Variants of a minibinder against a Duganella Rossmann-like domain protein

The target is an NAD(P)-binding Rossmann-like domain-containing protein from Duganella.

Target sequence: MNAISFHVAVVGASSAGLACAQLLRDCGGSVSMFDPAQGATILDIWHDEGWRLASREQGTSTGRHDALVLALPAMKAVELLEPLLPMTAMRAFTMAPSRDNCLWLPAVHVGLCGDWLCSGKVRDGALSGRALAARLLHDRATLTTSSSYN

Starting binder sequence: QKRSRENREVFLKAGKELIAKVRKEGSNVSEADRRKLRNFHFIFKAYFAEFEEFKKVIAQIKELLA

The two are predicted to dock like this:
Amino acid sequence: MNAISFHVAVVGASSAGLACAQLLRDCGGSVSMFDPAQGATILDIWHDEGWRLASREQGTSTGRHDALVLALPAMKAVELLEPLLPMTAMRAFTMAPSRDNCLWLPAVHVGLCGDWLCSGKVRDGALSGRALAARLLHDRATLTTSSSYN
Amino acid sequence: QKRSRENREVFLKAGKELIAKVRKEGSNVSEADRRKLRNFHFIFKAYFAEFEEFKKVIAQIKELLA
């Protein structure tokens, strides 16, 4: 099997975050969860040869992640995204549903999930989280090419 | 994702404003602003490297990160 190890940061231990993390792990991904309840309140995110995070409690993470998942309420996602992805932050600010029940940005490996993104009659955070994991896994081969981040 | 000319103009303006701010701060550049520079460099290379109006800005950001 041609399994390529990949590392994902999931911010928010909501039903969406947990469902996303579970599916990613089931498919061979390494997932780090960040949530205030576990002493990891993320204040800032940036890209430096992978996604880096800074928490209130622990400072800058030592690891770099191939992809970033924000499984947060829309306004919390706005707070983190506005400095780096203002158009995506504006999308989150409007709380508009997505036909895909999530937002996935394949060029930068950033995804958003949460019940606020569900477009159907049933607003289900876990559905959104699984939809995002599926989109991320579809792009799995591009996640670990470190030479593309000069 | 859909990249319209309007989206490019928003990012270009934000990039130029950040460059100007960082140049004004000099050696006093905050960690937050350095993180924004790294983010813009990554984002602009990912989405906008093929557009002429971004090539100068990308090079300027790279120089500031050196």

All structures, and the effect of every sequence change, are computed predictions rather than measurements.

Variant 1 makes the swap Ile43→Lys in the binder's second helix, where the isoleucine rests against the target's Leu85 and Val108. This is predicted to weaken binding, so the starting design remains the parent sequence. The variant cannot be placed reliably on the target, and its contacts are unknown. A charged side chain is probably a poor match for two aliphatic neighbours.

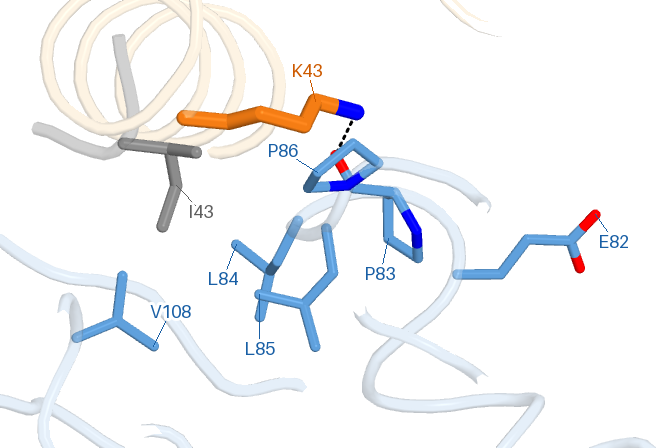
Ile43→Lys near target Leu84, Leu85 and Val108, with the old side chain in gray, the new one in orange and target residues in blue. Throughout, dashed lines are the polar contacts of just the one model drawn; some don't hold up in repeat predictions, and the text doesn't count them.

Variant 2 carries Tyr47→Leu, one turn further along, where the tyrosine covers target Ala107 and Val108. It is expected to be a weaker binder and is set aside. No dependable complex emerges, but leucine may be too short to cover this loop as the ring does.

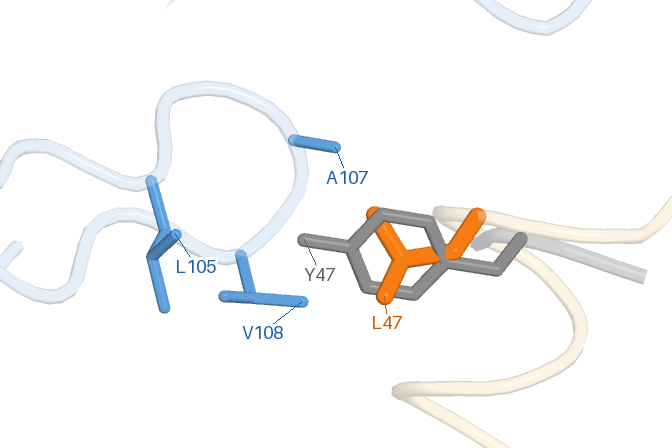
Tyr47→Leu beside target Leu105, Ala107 and Val108.

Variant 3 combines Arg35→Ile, Arg38→Tyr and Tyr47→Phe. Binder Arg35 forms a salt bridge with target Asp44, lies against Trp46 and hydrogen bonds to Thr60. Arg38 pairs with target Asp48, and Tyr47 meets target Ala107 and Val108. Together the swaps are expected to hurt badly, and none is kept. The new contacts are uncertain. Removing two positive charges opposite two aspartates is a plausible cause, though the swaps cannot be judged separately.

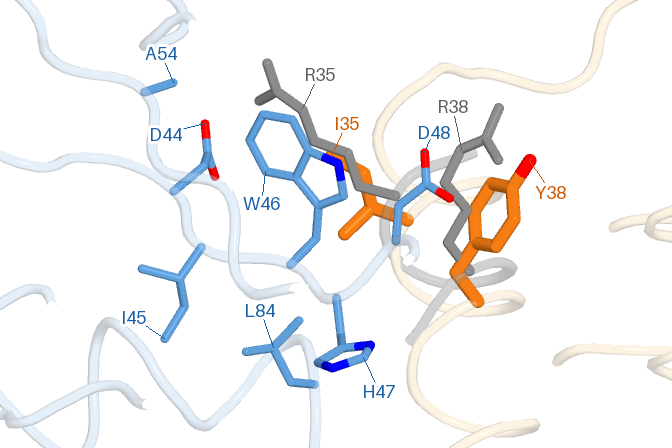
Arg35→Ile and Arg38→Tyr with target Asp44, Trp46 and Asp48.

Variant 4 has Arg35→Lys, Phe40→Leu and Phe42→Asp. In the parent sequence, Arg35 bridges to target Asp44, Phe40 leans on target Leu84, and Phe42 sits among target His47, Trp51, Val108 and Tyr149. The set is predicted to weaken binding greatly and is dropped. With no trustworthy structure, the aspartate is only a suspect: it offers a small, charged group to a largely aromatic site.

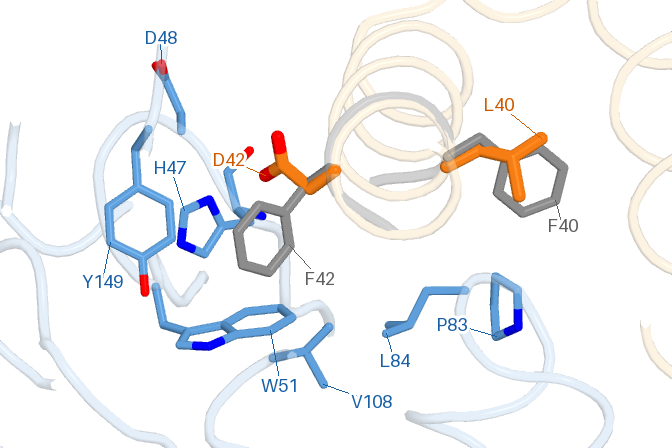
Phe42→Asp and Phe40→Leu, laid onto the parent's pose, with target His47, Trp51, Leu84 and Val108.

Variant 5 pairs Phe11→Trp with Arg35→Asn. Phe11, in the binder's first helix, touches target Pro86 and Met87, while Arg35 reaches target Asp44, Trp46 and Thr60. A weaker binder is expected, and the parent sequence stands. The binding geometry is unresolved. Asparagine cannot form the salt bridge, and tryptophan may crowd its site, so either could be responsible.

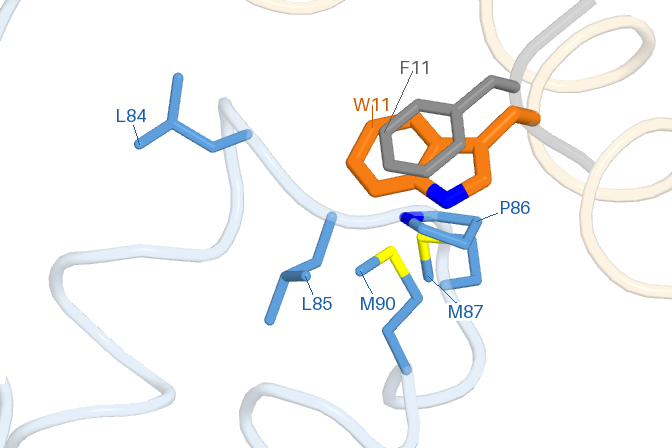
Phe11→Trp near target Leu85, Pro86 and Met87.

Variant 6 brings Phe40→Met, Phe42→Tyr and Ile43→Asn. On the target, Phe40 contacts Leu84, Phe42 the cluster around His47 and Trp51, and Ile43 both Leu85 and Val108. The combination is expected to hurt and is not retained. It yields no reliable placement. A polar residue at binder position 43 could be unwelcome, as lysine appears to be, but the other swaps may contribute.

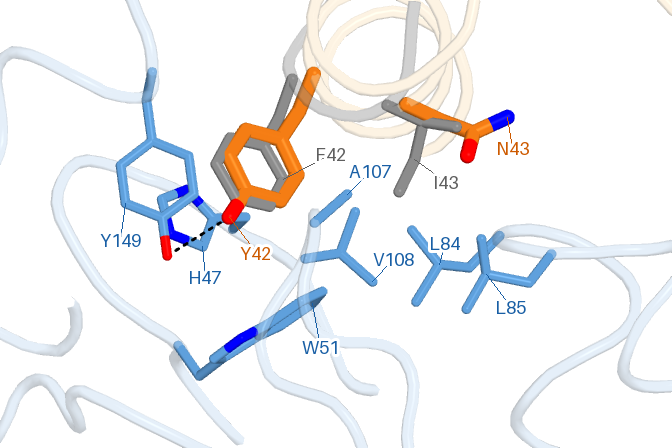
Phe42→Tyr and Ile43→Asn among target His47, Trp51, Leu85 and Val108.

Variant 7 consists of Arg35→Tyr, Arg38→Gln and Lys45→Val. The arginines pair with target Asp44 and Asp48, respectively, whereas Lys45 has no consistent partner. This is expected to be a much weaker binder and is discarded. Its contacts cannot be read, but it shares with variant 3 the removal of both arginines, which suggests that at least one matters.

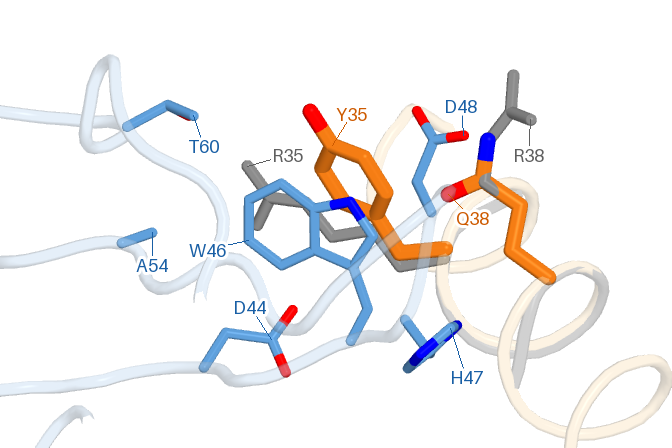
Arg35→Tyr and Arg38→Gln, laid onto the parent's pose, with target Asp44, Trp46, Asp48 and Thr60.

Variant 8 makes Lys36→His and Phe40→Asp, replacing residues that lie against target Pro83 and Leu84, respectively. The pair is predicted to weaken binding sharply, and neither is kept. The model settles on no clear arrangement. Aspartate may sit poorly beside the leucine and also tends to destabilize helices, although the histidine's share is unknown.

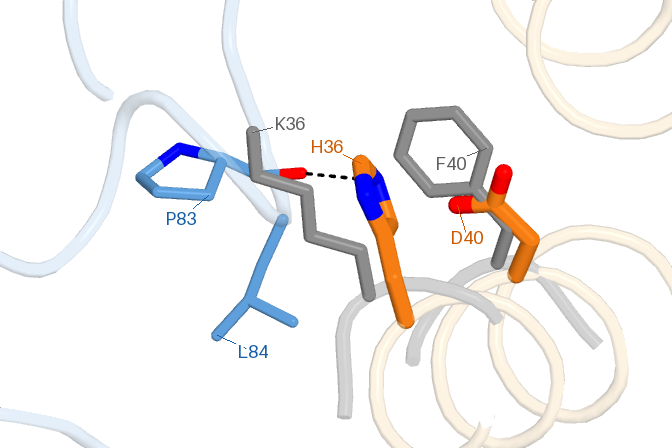
Phe40→Asp and Lys36→His beside target Pro83 and Leu84.

Variant 9 is the single swap Phe42→Ile, at the ring that meets target His47, Trp51, Val108 and Tyr149. It is expected to hurt severely, so phenylalanine stays. No credible complex is available, but hydrophobicity alone seems insufficient here. A short, branched side chain probably cannot reproduce the fit of a flat ring.

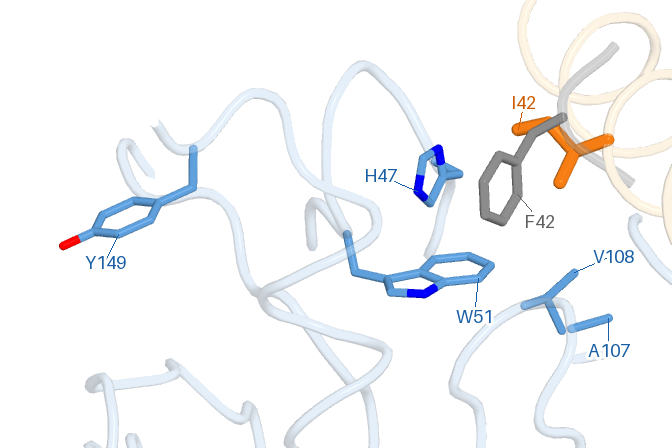
Phe42→Ile with target His47, Trp51, Val108 and Tyr149.

Variant 10 joins Arg38→Gln to Ala46→Ile. The arginine forms a salt bridge with target Asp48, and the alanine sits against target Ala107. Binding is predicted to weaken, leaving the parent sequence unchanged. The new interface is uncertain. The lost charge pair could explain the result, as could extra bulk where two alanines approach each other.

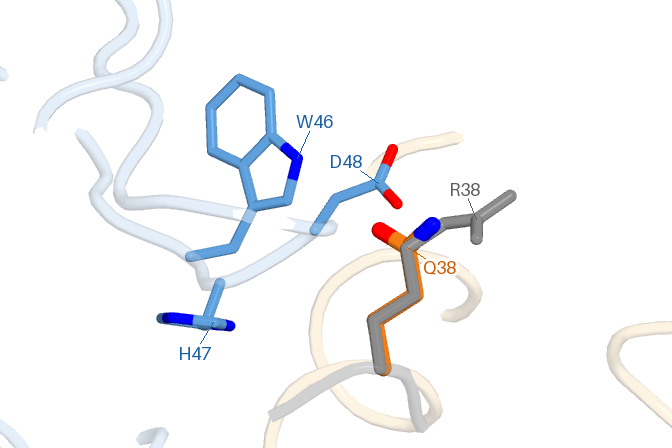
Arg38→Gln near target Trp46, His47 and Asp48.

Variant 11 carries Asn7→Glu and Lys45→Arg. Asn7, in the binder's first helix, touches target Met87, and Lys45 makes no lasting contact. The pair is predicted to strengthen binding, and both swaps enter the parent sequence. Glu7 still rests on Met87, while Arg45 grazes target Ser148 and Asn150. Arginine's longer reach may be useful, but such light contacts do not clearly explain the gain, and neither swap can take sole credit.

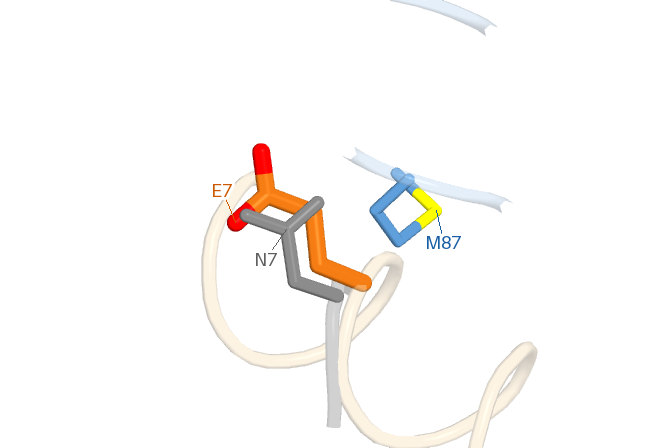
Asn7→Glu beside target Met87.

Variant 12 applies Arg35→Tyr alone to the new parent sequence, replacing the residue that engages target Asp44, Trp46 and Thr60. A far weaker binder is expected, and arginine is retained. Although the tyrosine cannot be located reliably, this swap isolates position 35. A neutral ring apparently cannot replace a long cation that both pairs with aspartate and lies along tryptophan. The same swap could account for much of the loss in variant 7.

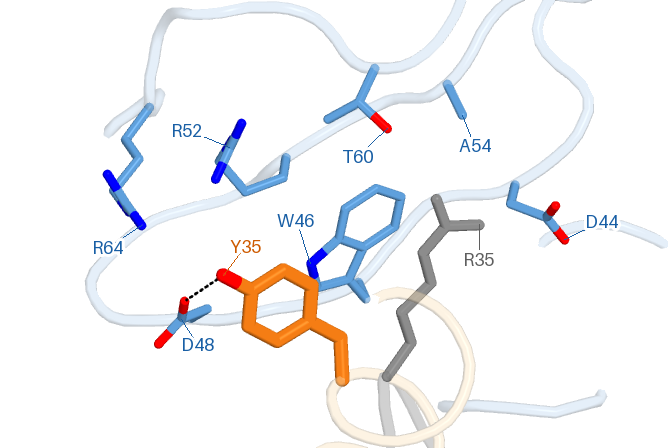
Arg35→Tyr with target Asp44, Trp46 and Thr60.

Variant 13 makes Tyr47→Leu in the current parent sequence, where the ring again covers target Ala107 and Val108. As before, it is expected to hurt and is not adopted. Leu47 reaches only Val108. Elsewhere, binder Val10 gains contact with target Pro86, but Glu7 leaves target Met87, Arg35 loses its hydrogen bond to target Thr60, and Asn39 loses one to the backbone of target Ile45. The smaller side chain may let the whole binder settle differently.

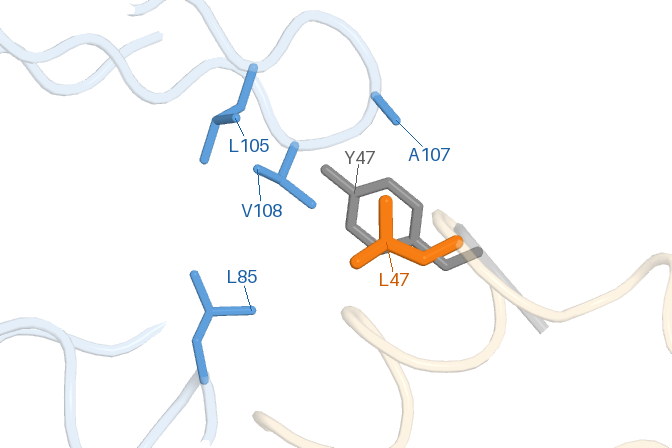
Tyr47→Leu near target Leu85, Ala107 and Val108.

Variant 14 combines Val22→Phe with Arg45→Lys. Val22, in the binder's first helix, has no regular contact with the target, and Arg45 brushes target Ser148 and Asn150. These swaps are predicted to weaken binding and are left behind. Phe22 also finds no steady partner, while Lys45 skims target Tyr149 and Asn150. Taken with variant 11, this fits a preference for arginine at position 45, though Phe22 could instead disturb the binder's own fold.

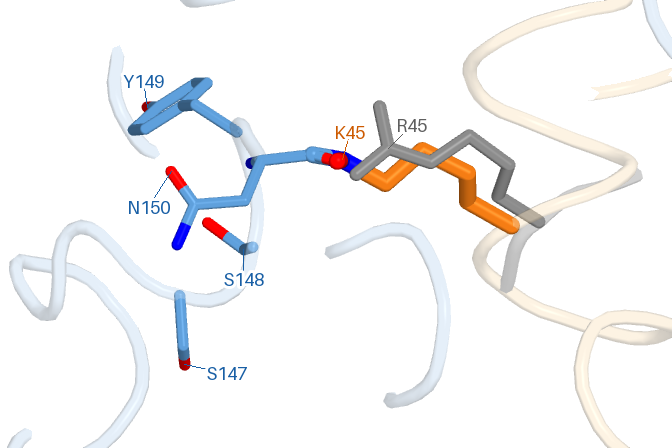
Arg45→Lys beside target Ser148, Tyr149 and Asn150.

Variant 15 introduces Tyr47→Arg, where the tyrosine lies over target Ala107 and Val108. It is expected to be a much weaker binder, so the parent sequence holds. No firm placement results. The loss exceeds that with leucine, suggesting that this nonpolar patch tolerates a charge even less than a smaller hydrophobic group.

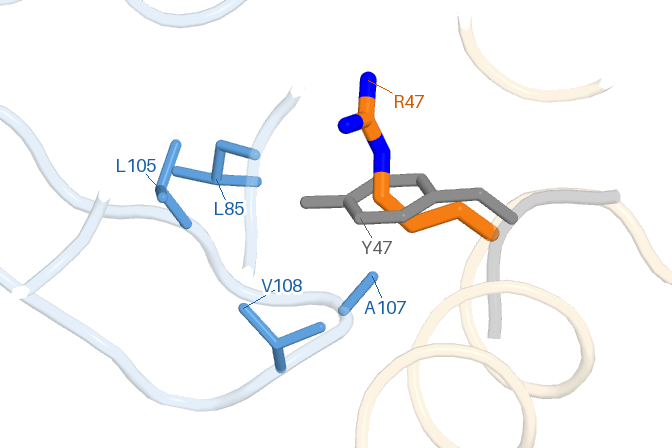
Tyr47→Arg with target Leu85, Leu105, Ala107 and Val108.

Variant 16 makes Arg3→Phe in the binder's N-terminal loop, where the arginine has no persistent target contact. The swap is expected to help greatly and joins the parent sequence. Phe3 has no persistent contact either, so the contacts do not explain the result. An indirect effect on how the N-terminus lies is possible.

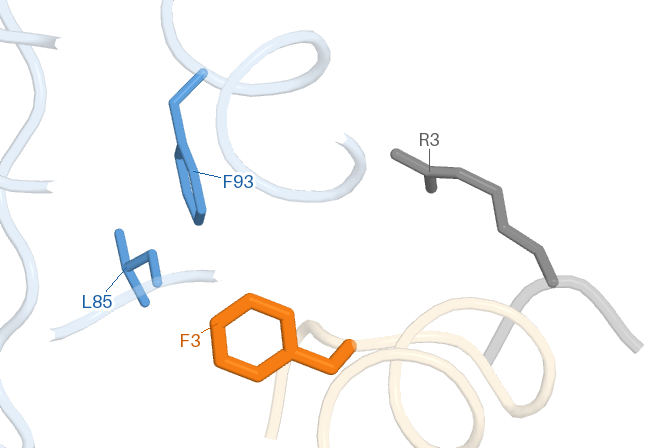
Arg3→Phe, with the old binder laid onto the new pose and target Leu85 and Phe93 drawn.

Variant 17 has Phe42→Trp, at a ring that now contacts target His47, Trp51 and Val108. This is predicted to weaken binding substantially and is dropped. Trp42 keeps those neighbours, adds target Ser148 and hydrogen bonds to the backbone of Val108. The contacts alone do not account for the loss. The larger ring may fit only with strain, so added contacts need not mean a better interface.

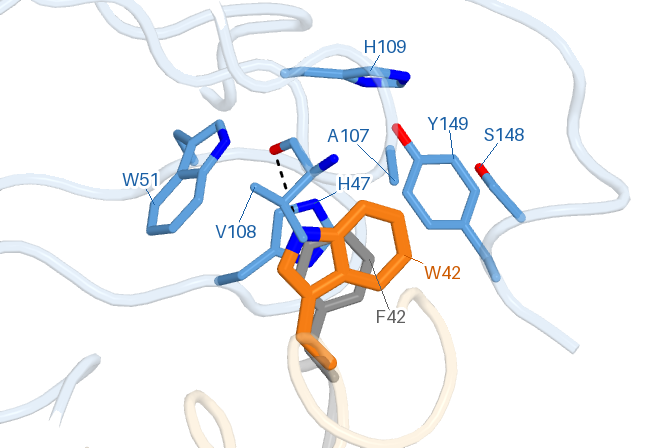
Phe42→Trp among target His47, Trp51, Val108 and Ser148.

Variant 18 brings Arg38→His, Phe40→Lys and Ile43→Val. In the parent sequence, Arg38 pairs with target Asp48, Phe40 touches target Leu84, and Ile43 meets target Leu84 and Val108. The result is expected to be a stronger binder, and all three swaps are carried forward. His38 lies against target Trp46 and Asp48 without a salt bridge, Lys40 has no stable partner, and Val43 only grazes target Leu84 and Leu85. Binder Gln1 gains a hydrogen bond to target Thr88 and Tyr47 reaches target Leu85, while Lys36 leaves target Pro83. A small reseating of the binder may outweigh the lost contacts. No single swap can be credited, but neither the Asp48 salt bridge nor the Phe40 ring appears essential in this setting.

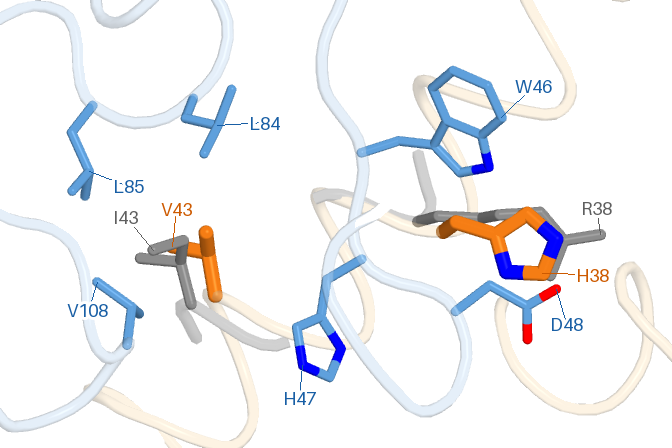
Arg38→His and Ile43→Val with target Trp46, Asp48, Leu84 and Leu85.

Variant 19 pairs Phe11→Met with Phe42→Tyr. Phe11 covers target Leu85, Pro86 and Met87, and Phe42 meets target His47, Trp51 and Val108. Predicted binding is about the same, and the parent sequence is kept. Tyr42 preserves the ring's contacts and adds hydrogen bonds to His47 and the Val108 backbone, while Met11 touches only Leu85 and Pro86. Binder Gln1 trades its bond to target Thr88 for contact with Phe93, binder Phe3 meets target Pro86 and Ala89, and Glu7 loses both target Met87 and a salt bridge with Arg91. Gains and losses may cancel, or both swaps may be nearly neutral.

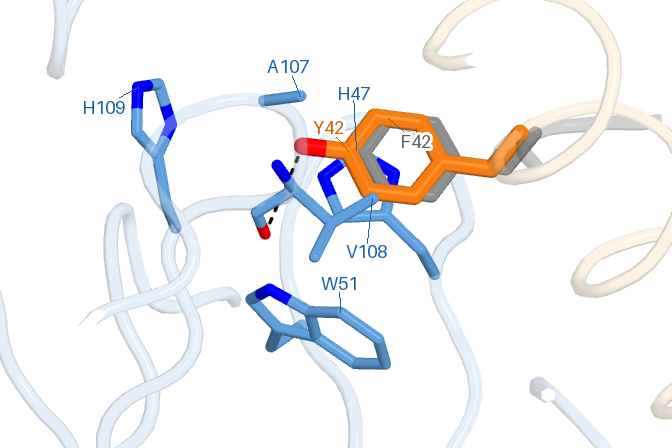
Phe42→Tyr beside target His47, Trp51 and Val108.

The best design overall is variant 18, which is predicted to bind far more strongly than the start. It carries Arg3→Phe, Asn7→Glu, Arg38→His, Phe40→Lys, Ile43→Val and Lys45→Arg, and its interface is modelled with confidence.

Final binder sequence: QKFSREEREVFLKAGKELIAKVRKEGSNVSEADRRKLHNKHFVFRAYFAEFEEFKKVIAQIKELLA

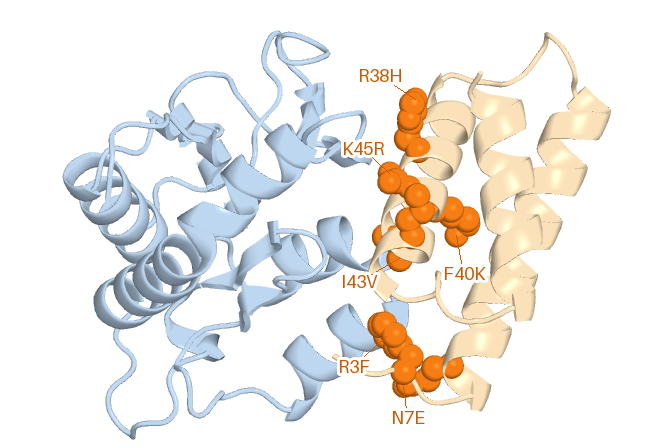
The whole final complex, with the target in pale blue, the binder in pale orange and side chains that differ from the start as orange spheres.

The predictions favor a binder anchored by positions 35, 42 and 47 of its second helix. Position 35 does best as arginine, paired with target Asp44 and lying against Trp46. Position 42 suits a six-membered aromatic ring among target His47, Trp51 and Val108: phenylalanine, or possibly tyrosine, which is seen only alongside other swaps. Position 47 favors tyrosine over target Leu85, Ala107 and Val108. Binder Asn39 hydrogen bonds to the target backbone at Ile45 and His47, though it is never varied, and the small Ala46 fits against target Ala107. From the first helix, Phe11 covers target Leu85 to Met87, and Glu7 pairs with target Arg91.

Binder positions 38, 40 and 43 allow more freedom, with histidine, lysine and valine favored as a set. Arg45 is favored together with Glu7, and Phe3 is strongly favored for reasons the contacts leave open. The predictions argue against replacing Arg35, putting isoleucine or tryptophan at position 42, shortening Tyr47 to leucine, or placing a positive charge at position 43 or 47, where the binder faces the target's nonpolar patch.